# Tuning a minibinder against a PepSY domain-containing protein

The target was a PepSY domain-containing protein from Pseudomonadota, possibly just one domain of it. Its site combined a stretch of strand, where small and hydrophobic residues lay among glutamates, with neighboring helices bearing both aliphatic and polar side chains.

Target sequence: MVLACVIGWAPPGHADGGGDQRRAREAVLAGEIRPLGEILQRVQPQLGGEVIATELEREHGRWVYEFKVLRPDGRLVEWYVDARDGSVLKTEVKKGKR

Starting binder, 86 residues: SLSPRFRSAMNRAMRAEIRLIRFAAQKVPADSPEVVEAMREMEEAVRAMQRAAGSKKEKREAKKQQKGLNAMQLWWDQKLREKAAQ

Folding the sequences together gives this model.
């Protein structure tokens, strides 16, 4: 709930208004976040489905990729992956299919 | 629960994101017309979601989609910078 809507955030060029966005960019440059493509290649064999969405969040002092994976049976599984090294932190199976 | 205008924008953002994720996994060059177009489409769709968002649920979904866009921008902007340095 910390981040505002994009339309309501600070003007371009001056802002740390998307603080997570700027912080994430700095983390990539510092080597704290591995590029998305590398993380996907590492975890792809385990996913068992197609990644249809991703989020990058800061949780408990670390950067986390969340991958929403659509399995062939129609279930959605969310994978939480450490953005630094690609280790799987958690998975959650959704009940509904859509 | 989601307005038709919001849902339309969300569907466009989701489709563009799926393409960008596939391109990233396949290591498609960042200056490829397909990547450039998909990034533009995602950016425009996320802005449309934010403009259309009224309800609490819609604002939450727009925030989620922005986080996806952040991940795509980090990857693809970095790949463009690497290519420009060649």
């Amino acid at each position: 709930m910390v981040l505002a809507c994009v339309i309501g955030w600070a003007p371009p060029g001056h802002a740390d208004g998307g603080g997570d966005q700027r912080r994430a960019r700095e983390a990539v440059l510092a080597g704290e976040i591995r590029p998305l493509g590398e993380i996907l290649q590492r975890v792809q064999p385990q996913l068992g489905g197609e990644v249809i969405a991703t989020e990058l969040e800061r949780e408990h002092g670390r950067w986390v990729y969340e991958f929403k994976v659509l399995r062939p049976d129609g279930r959605l599984v969310e994978w939480y992956v450490d953005a630094r090294d690609g280790s799987v932190l958690k998975t959650e199976v959704k009940k509904g299919k859509r | 629960s989601l307005s038709p205008r919001f849902r339309s924008a969300m569907n466009r953002a989701m489709r563009a994101e799926i393409r960008l994720i596939r391109f990233a996994a396949q290591k498609v060059p960042a200056d490829s017309p397909e990547v450039v177009e998909a990034m533009r489409e995602m950016e425009e769709a996320v802005r449309a979601m934010q403009r259309a968002a009224g309800s609490k649920k819609e604002k939450r979904e727009a925030k989620k989609q922005q986080k996806g866009l952040n991940a795509m921008q980090l990857w693809w902007d970095q790949k463009l910078r690497e290519k420009a340095a060649q």

Every structure and outcome here came from computation, and none was confirmed by experiment. All mutations were in the binder, and each round was built on and compared with the running best.

## Helix 3 along the target strand

Round 1, K64N+Q66W, was computed to be unfavorable. In binder helix 3, K64 had rested against target E55, while Q66 had no stable partner. The variant could not be placed reliably on the target. Losing a positive charge beside an acidic strand may have hurt, but so may the bulky tryptophan.

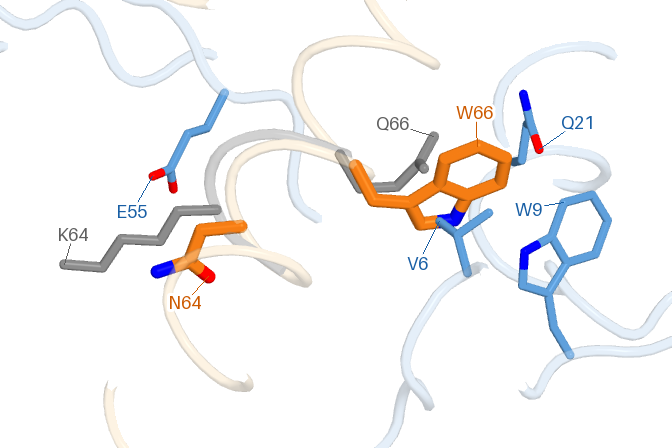
K64N+Q66W overlaid on the earlier pose near target V6, W9, Q21 and E55, with old side chains gray, new ones orange and target residues blue. Throughout, dashed lines are the polar contacts of just the one model drawn; the discussion ignores those that don't recur across predictions.

In round 2, K67R was computed to be neutral, so lysine stayed. It already touched target E55 and E57, forming a salt bridge with E57. Arginine's broader charged group bridged both glutamates, yet lysine apparently supplied all the charge pairing that was useful.

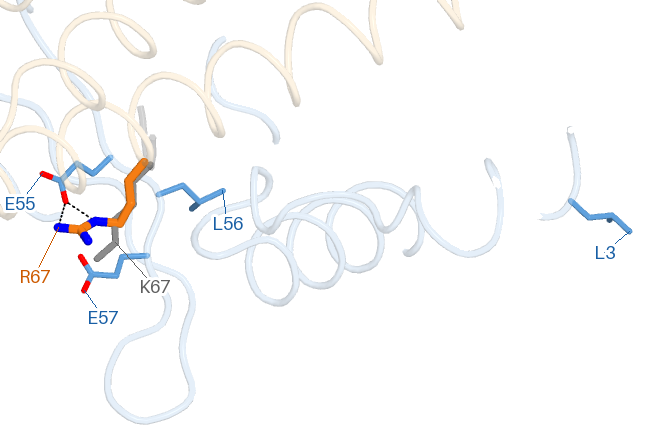
K67R beside target L3, E55, L56 and E57.

M72S, in round 3, came out as unfavorable in the computation. The methionine had packed against target L36 and T54, and with serine no dependable binding mode emerged. A short, polar side chain probably left that patch uncovered.

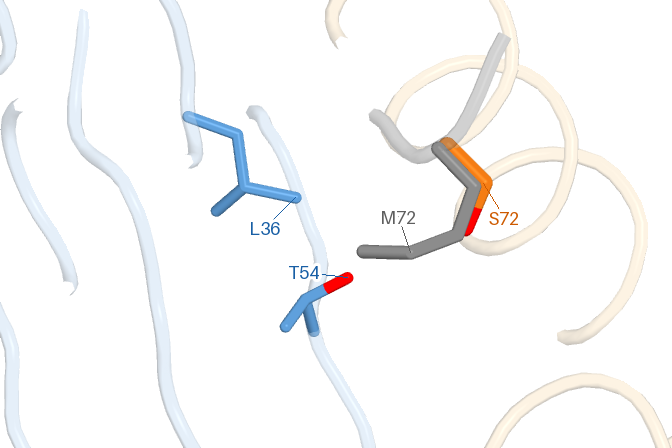
M72S with target L36 and T54.

## The contact faces of helices 1 and 3

Round 4 tried I21L, which was computed to be unfavorable. This helix 1 isoleucine had lain across target V51, A53 and T54, whereas the leucine variant's placement was uncertain. The two residues match in size and differ in branching, so shape seemed to matter beyond hydrophobicity.

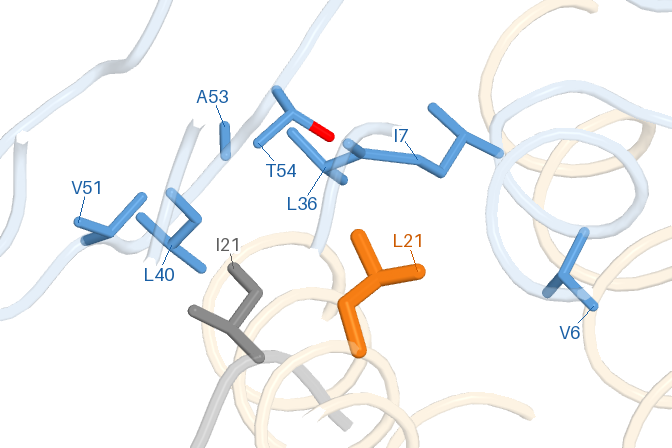
I21L among target residues including L36, L40, V51, A53 and T54.

The computed effect of N70K in round 5 was unfavorable. On helix 3, the asparagine had touched and hydrogen-bonded to target Q21, and its replacement left no trustworthy pose. Lysine is longer and its charged tip cannot accept a hydrogen bond, which may have spoiled that pairing.

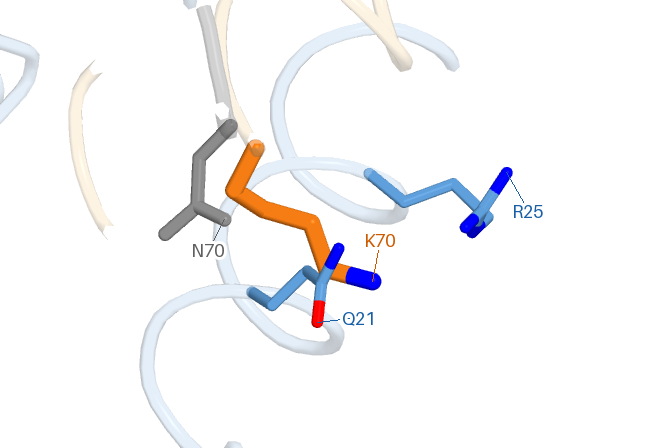
N70K superimposed on the earlier pose, with target Q21 and R25.

Round 6, the charge reversal E17K, was computed to be unfavorable. From helix 1, the glutamate had contacted target A53 and hydrogen-bonded to the backbone of target T54. The lysine variant did not dock convincingly, plausibly because a carboxylate can accept a bond from a backbone NH and an ammonium group cannot.

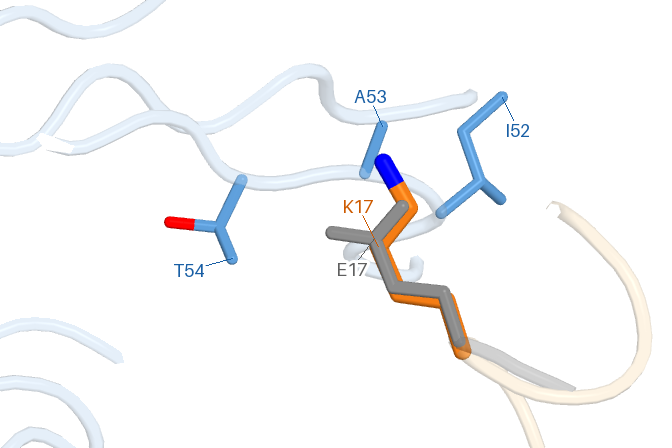
E17K overlaid on the earlier pose beside target I52, A53 and T54.

For L74W in round 7, the computation was unfavorable. This helix 3 leucine had nestled against A24, R25 and V28 of a target helix. Tryptophan yielded no reliable complex, perhaps because its rigid rings were too large for that surface.

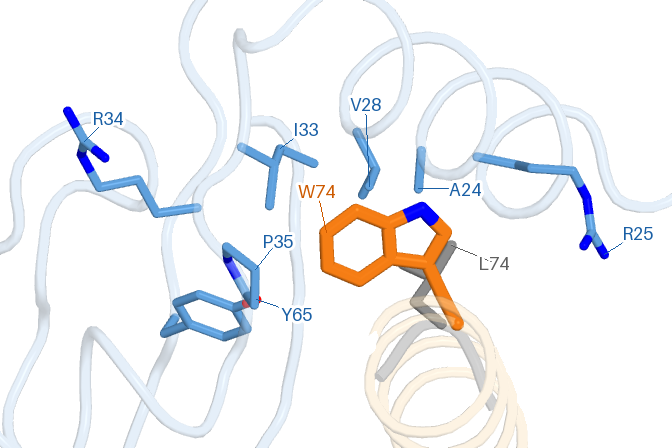
L74W placed on the earlier pose, near target residues including A24, R25, V28 and P35.

Round 8's I18V was computed to make little difference and was not kept. Either residue reached from helix 1 to target I52, suggesting that isoleucine's extra carbon was dispensable.

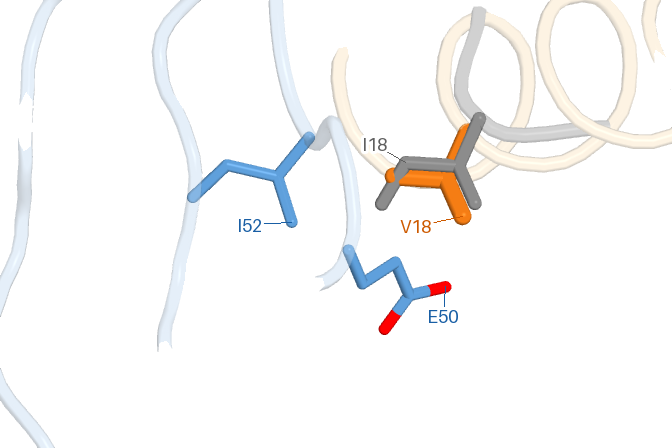
I18V next to target E50 and I52.

## The surface around target L36

In round 9, M72F was computed to be strongly favorable and entered the running best. Methionine had touched target L36 and T54, while phenylalanine touched only L36. Elsewhere, binder Q78 gained contact with target P35, binder L74 lost target V28, and binder W75 lost target P35 and G37. Those shifts alone did not explain so large a gain. Taken with the serine result, it suggested that the position needed hydrophobic bulk, and that a rigid ring covered target L36 better than a flexible chain.

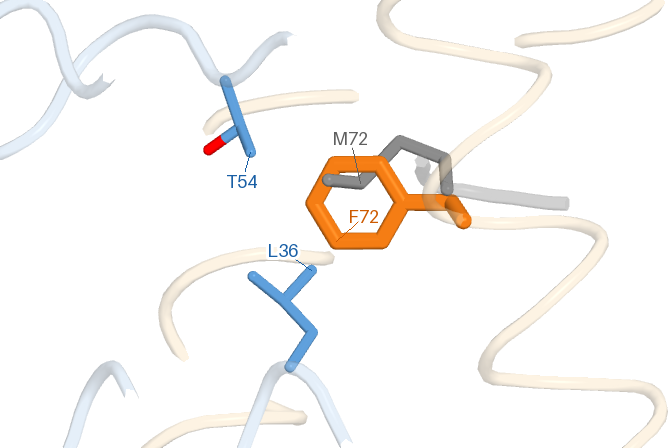
M72F with target L36 and T54.

A24S+L74D, round 10, was computed to be strongly unfavorable. Binder A24 in helix 1 had only grazed target G37 and L40, and binder L74 had leaned on target A24 and R25. The variant had no credible placement. Putting a carboxylate into a nonpolar contact was a likely cost, even with target R25 nearby, although the serine's share could not be separated.

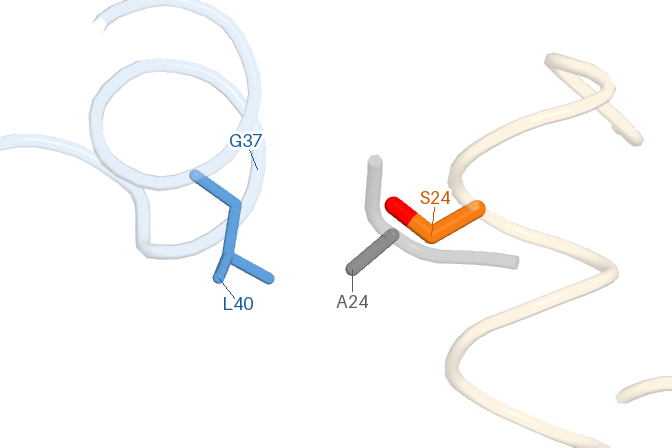
Binder A24S overlaid on the earlier pose near target G37 and L40.

Round 11 brought A71V, computed to be strongly favorable and carried forward. The helix 3 alanine had just brushed target L56, but valine packed against target L36, T54, E55 and L56. Binder A24 also gained contact with target L36, and the backbone of binder N70 hydrogen-bonded to target Q21. Valine's added methyl groups probably filled spare room between the target's strand and helix.

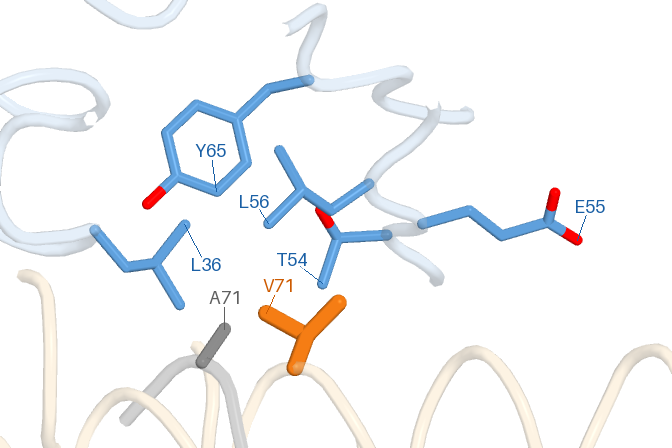
A71V amid target L36, T54, E55, L56 and Y65.

The computed result for I21F+L74Y in round 12 was strongly unfavorable. Binder I21 had sat on target V51, I52 and A53, and binder L74 on target A24, R25 and, once again, V28. With both made aromatic, the pose became uncertain. Neither mutation could be blamed alone, but together with I21L and L74W this pointed to closely fitted aliphatic contacts.

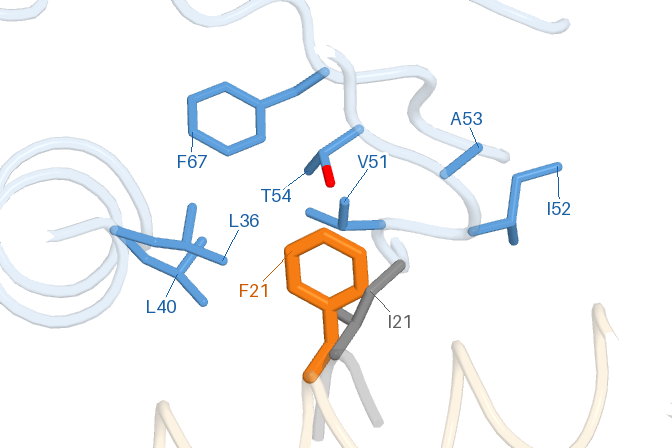
I21F among target residues including L36, V51, I52, A53 and F67.

## The rim of the interface

Round 13, K27M+D77E, was computed to be favorable, and both mutations joined the running best. In the loop after helix 1, lysine had touched target Q41, and methionine extended this to target G37 and E38. On helix 3, aspartate had scarcely reached target W9 and R25, whereas the longer glutamate formed a salt bridge with R25. The broader packing, the new ion pair or both could have been responsible.

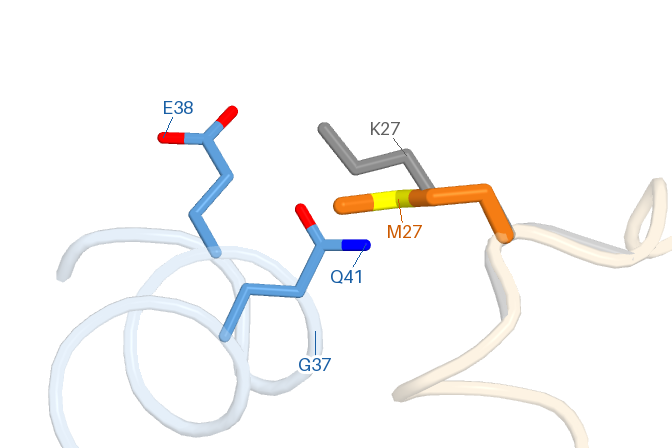
K27M beside target G37, E38 and Q41.

M27G in round 14 was computed to be neutral, and methionine was retained. Glycine gave up the packing on target G37 and E38 and only skimmed Q41. That implied the methionine contacts mattered little, so the previous gain may have come from binder E77 or from removing the lysine.

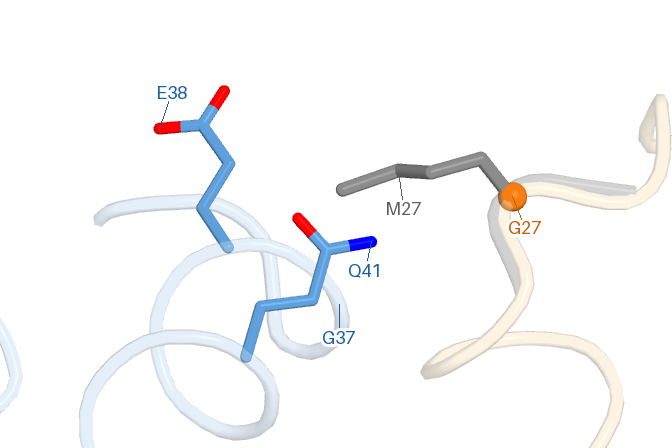
M27G with target G37, E38 and Q41.

With A25N in round 15, the computed outcome was essentially unchanged, so alanine stayed. Both residues, near the end of helix 1, packed against target L40 and made a backbone hydrogen bond to target Q41. Asparagine added a hydrogen bond to target Q44, which may merely have replaced bonds to water.

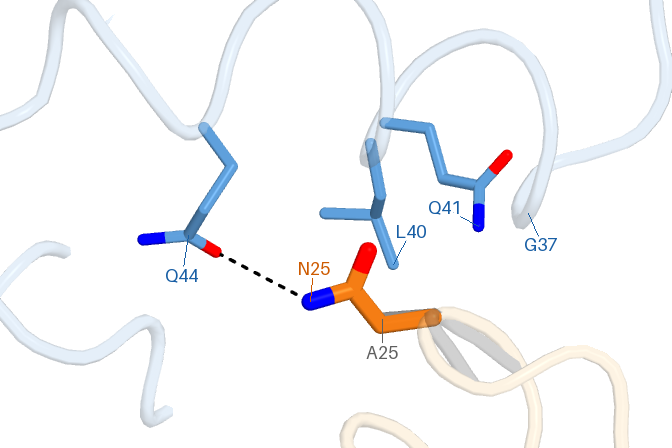
A25N near target G37, L40, Q41 and Q44.

Round 16, Q26R, was computed to have no real effect and was set aside. Neither side chain at this helix 1 position held a lasting contact with the target, so the added charge presumably had nothing to pair with.

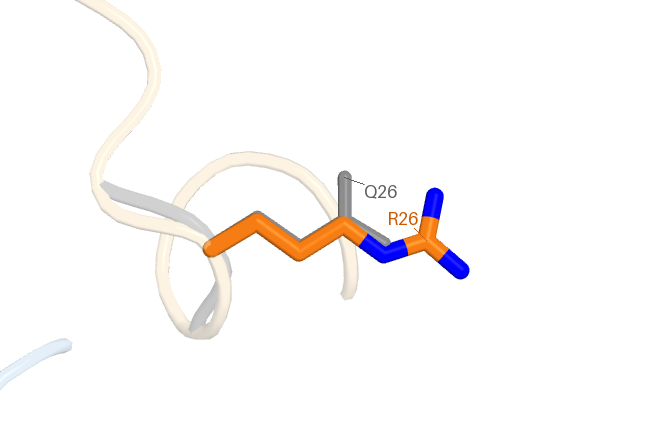
Q26R, with no target residue near enough to be drawn.

In round 17, M27L was computed to be neutral, leaving the running best as it was. Leucine kept the contact with target Q41 but lost G37 and E38. As with glycine, packing from this loop position appeared to be optional.

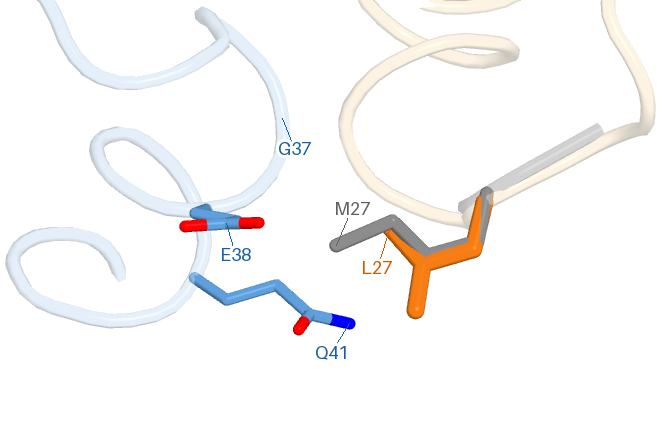
M27L alongside target G37, E38 and Q41.

## The whole interface

The overall best was the round 13 design, carrying K27M+A71V+M72F+D77E. It was computed to be far more favorable than the start, and its interface was predicted with confidence.

Final sequence: SLSPRFRSAMNRAMRAEIRLIRFAAQMVPADSPEVVEAMREMEEAVRAMQRAAGSKKEKREAKKQQKGLNVFQLWWEQKLREKAAQ

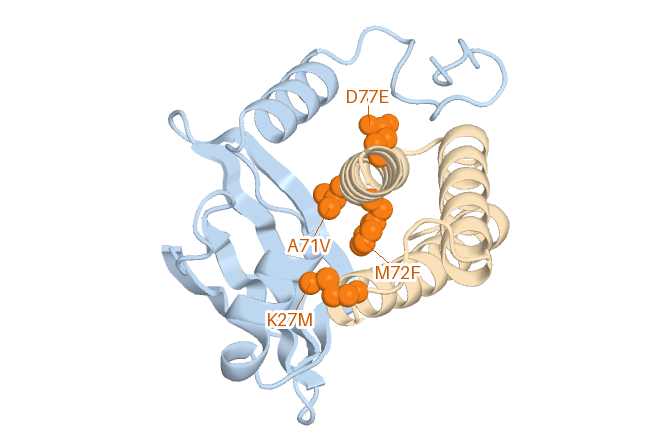
The whole final complex, with the target pale blue, the binder pale orange and side chains that differ from the start as orange spheres.

Above all, the predictions favored well-fitted hydrophobic side chains on helix 3: valine at binder position 71 against the target strand from T54 to L56, and phenylalanine at 72 against target L36. Around these, they favored keeping the β-branched binder I21 on the strand and binder L74 on target A24 and V28.

Among polar residues, they favored binder E17 as an acceptor for the target T54 backbone and the compact amide of binder N70 beside target Q21. Lysine and arginine served equally at binder position 67, facing the target's glutamates. Binder E77 opposite target R25 was plausibly helpful, though never tested alone.

The predictions argued against serine at binder position 72, lysine at 17 or 70, leucine at 21 and tryptophan at 74. From paired mutations only, they also cautioned against phenylalanine at 21, aspartate or tyrosine at 74, and K64N+Q66W. Binder positions 18, 25, 26 and 27 tolerated the single substitutions tried, but gained nothing from them.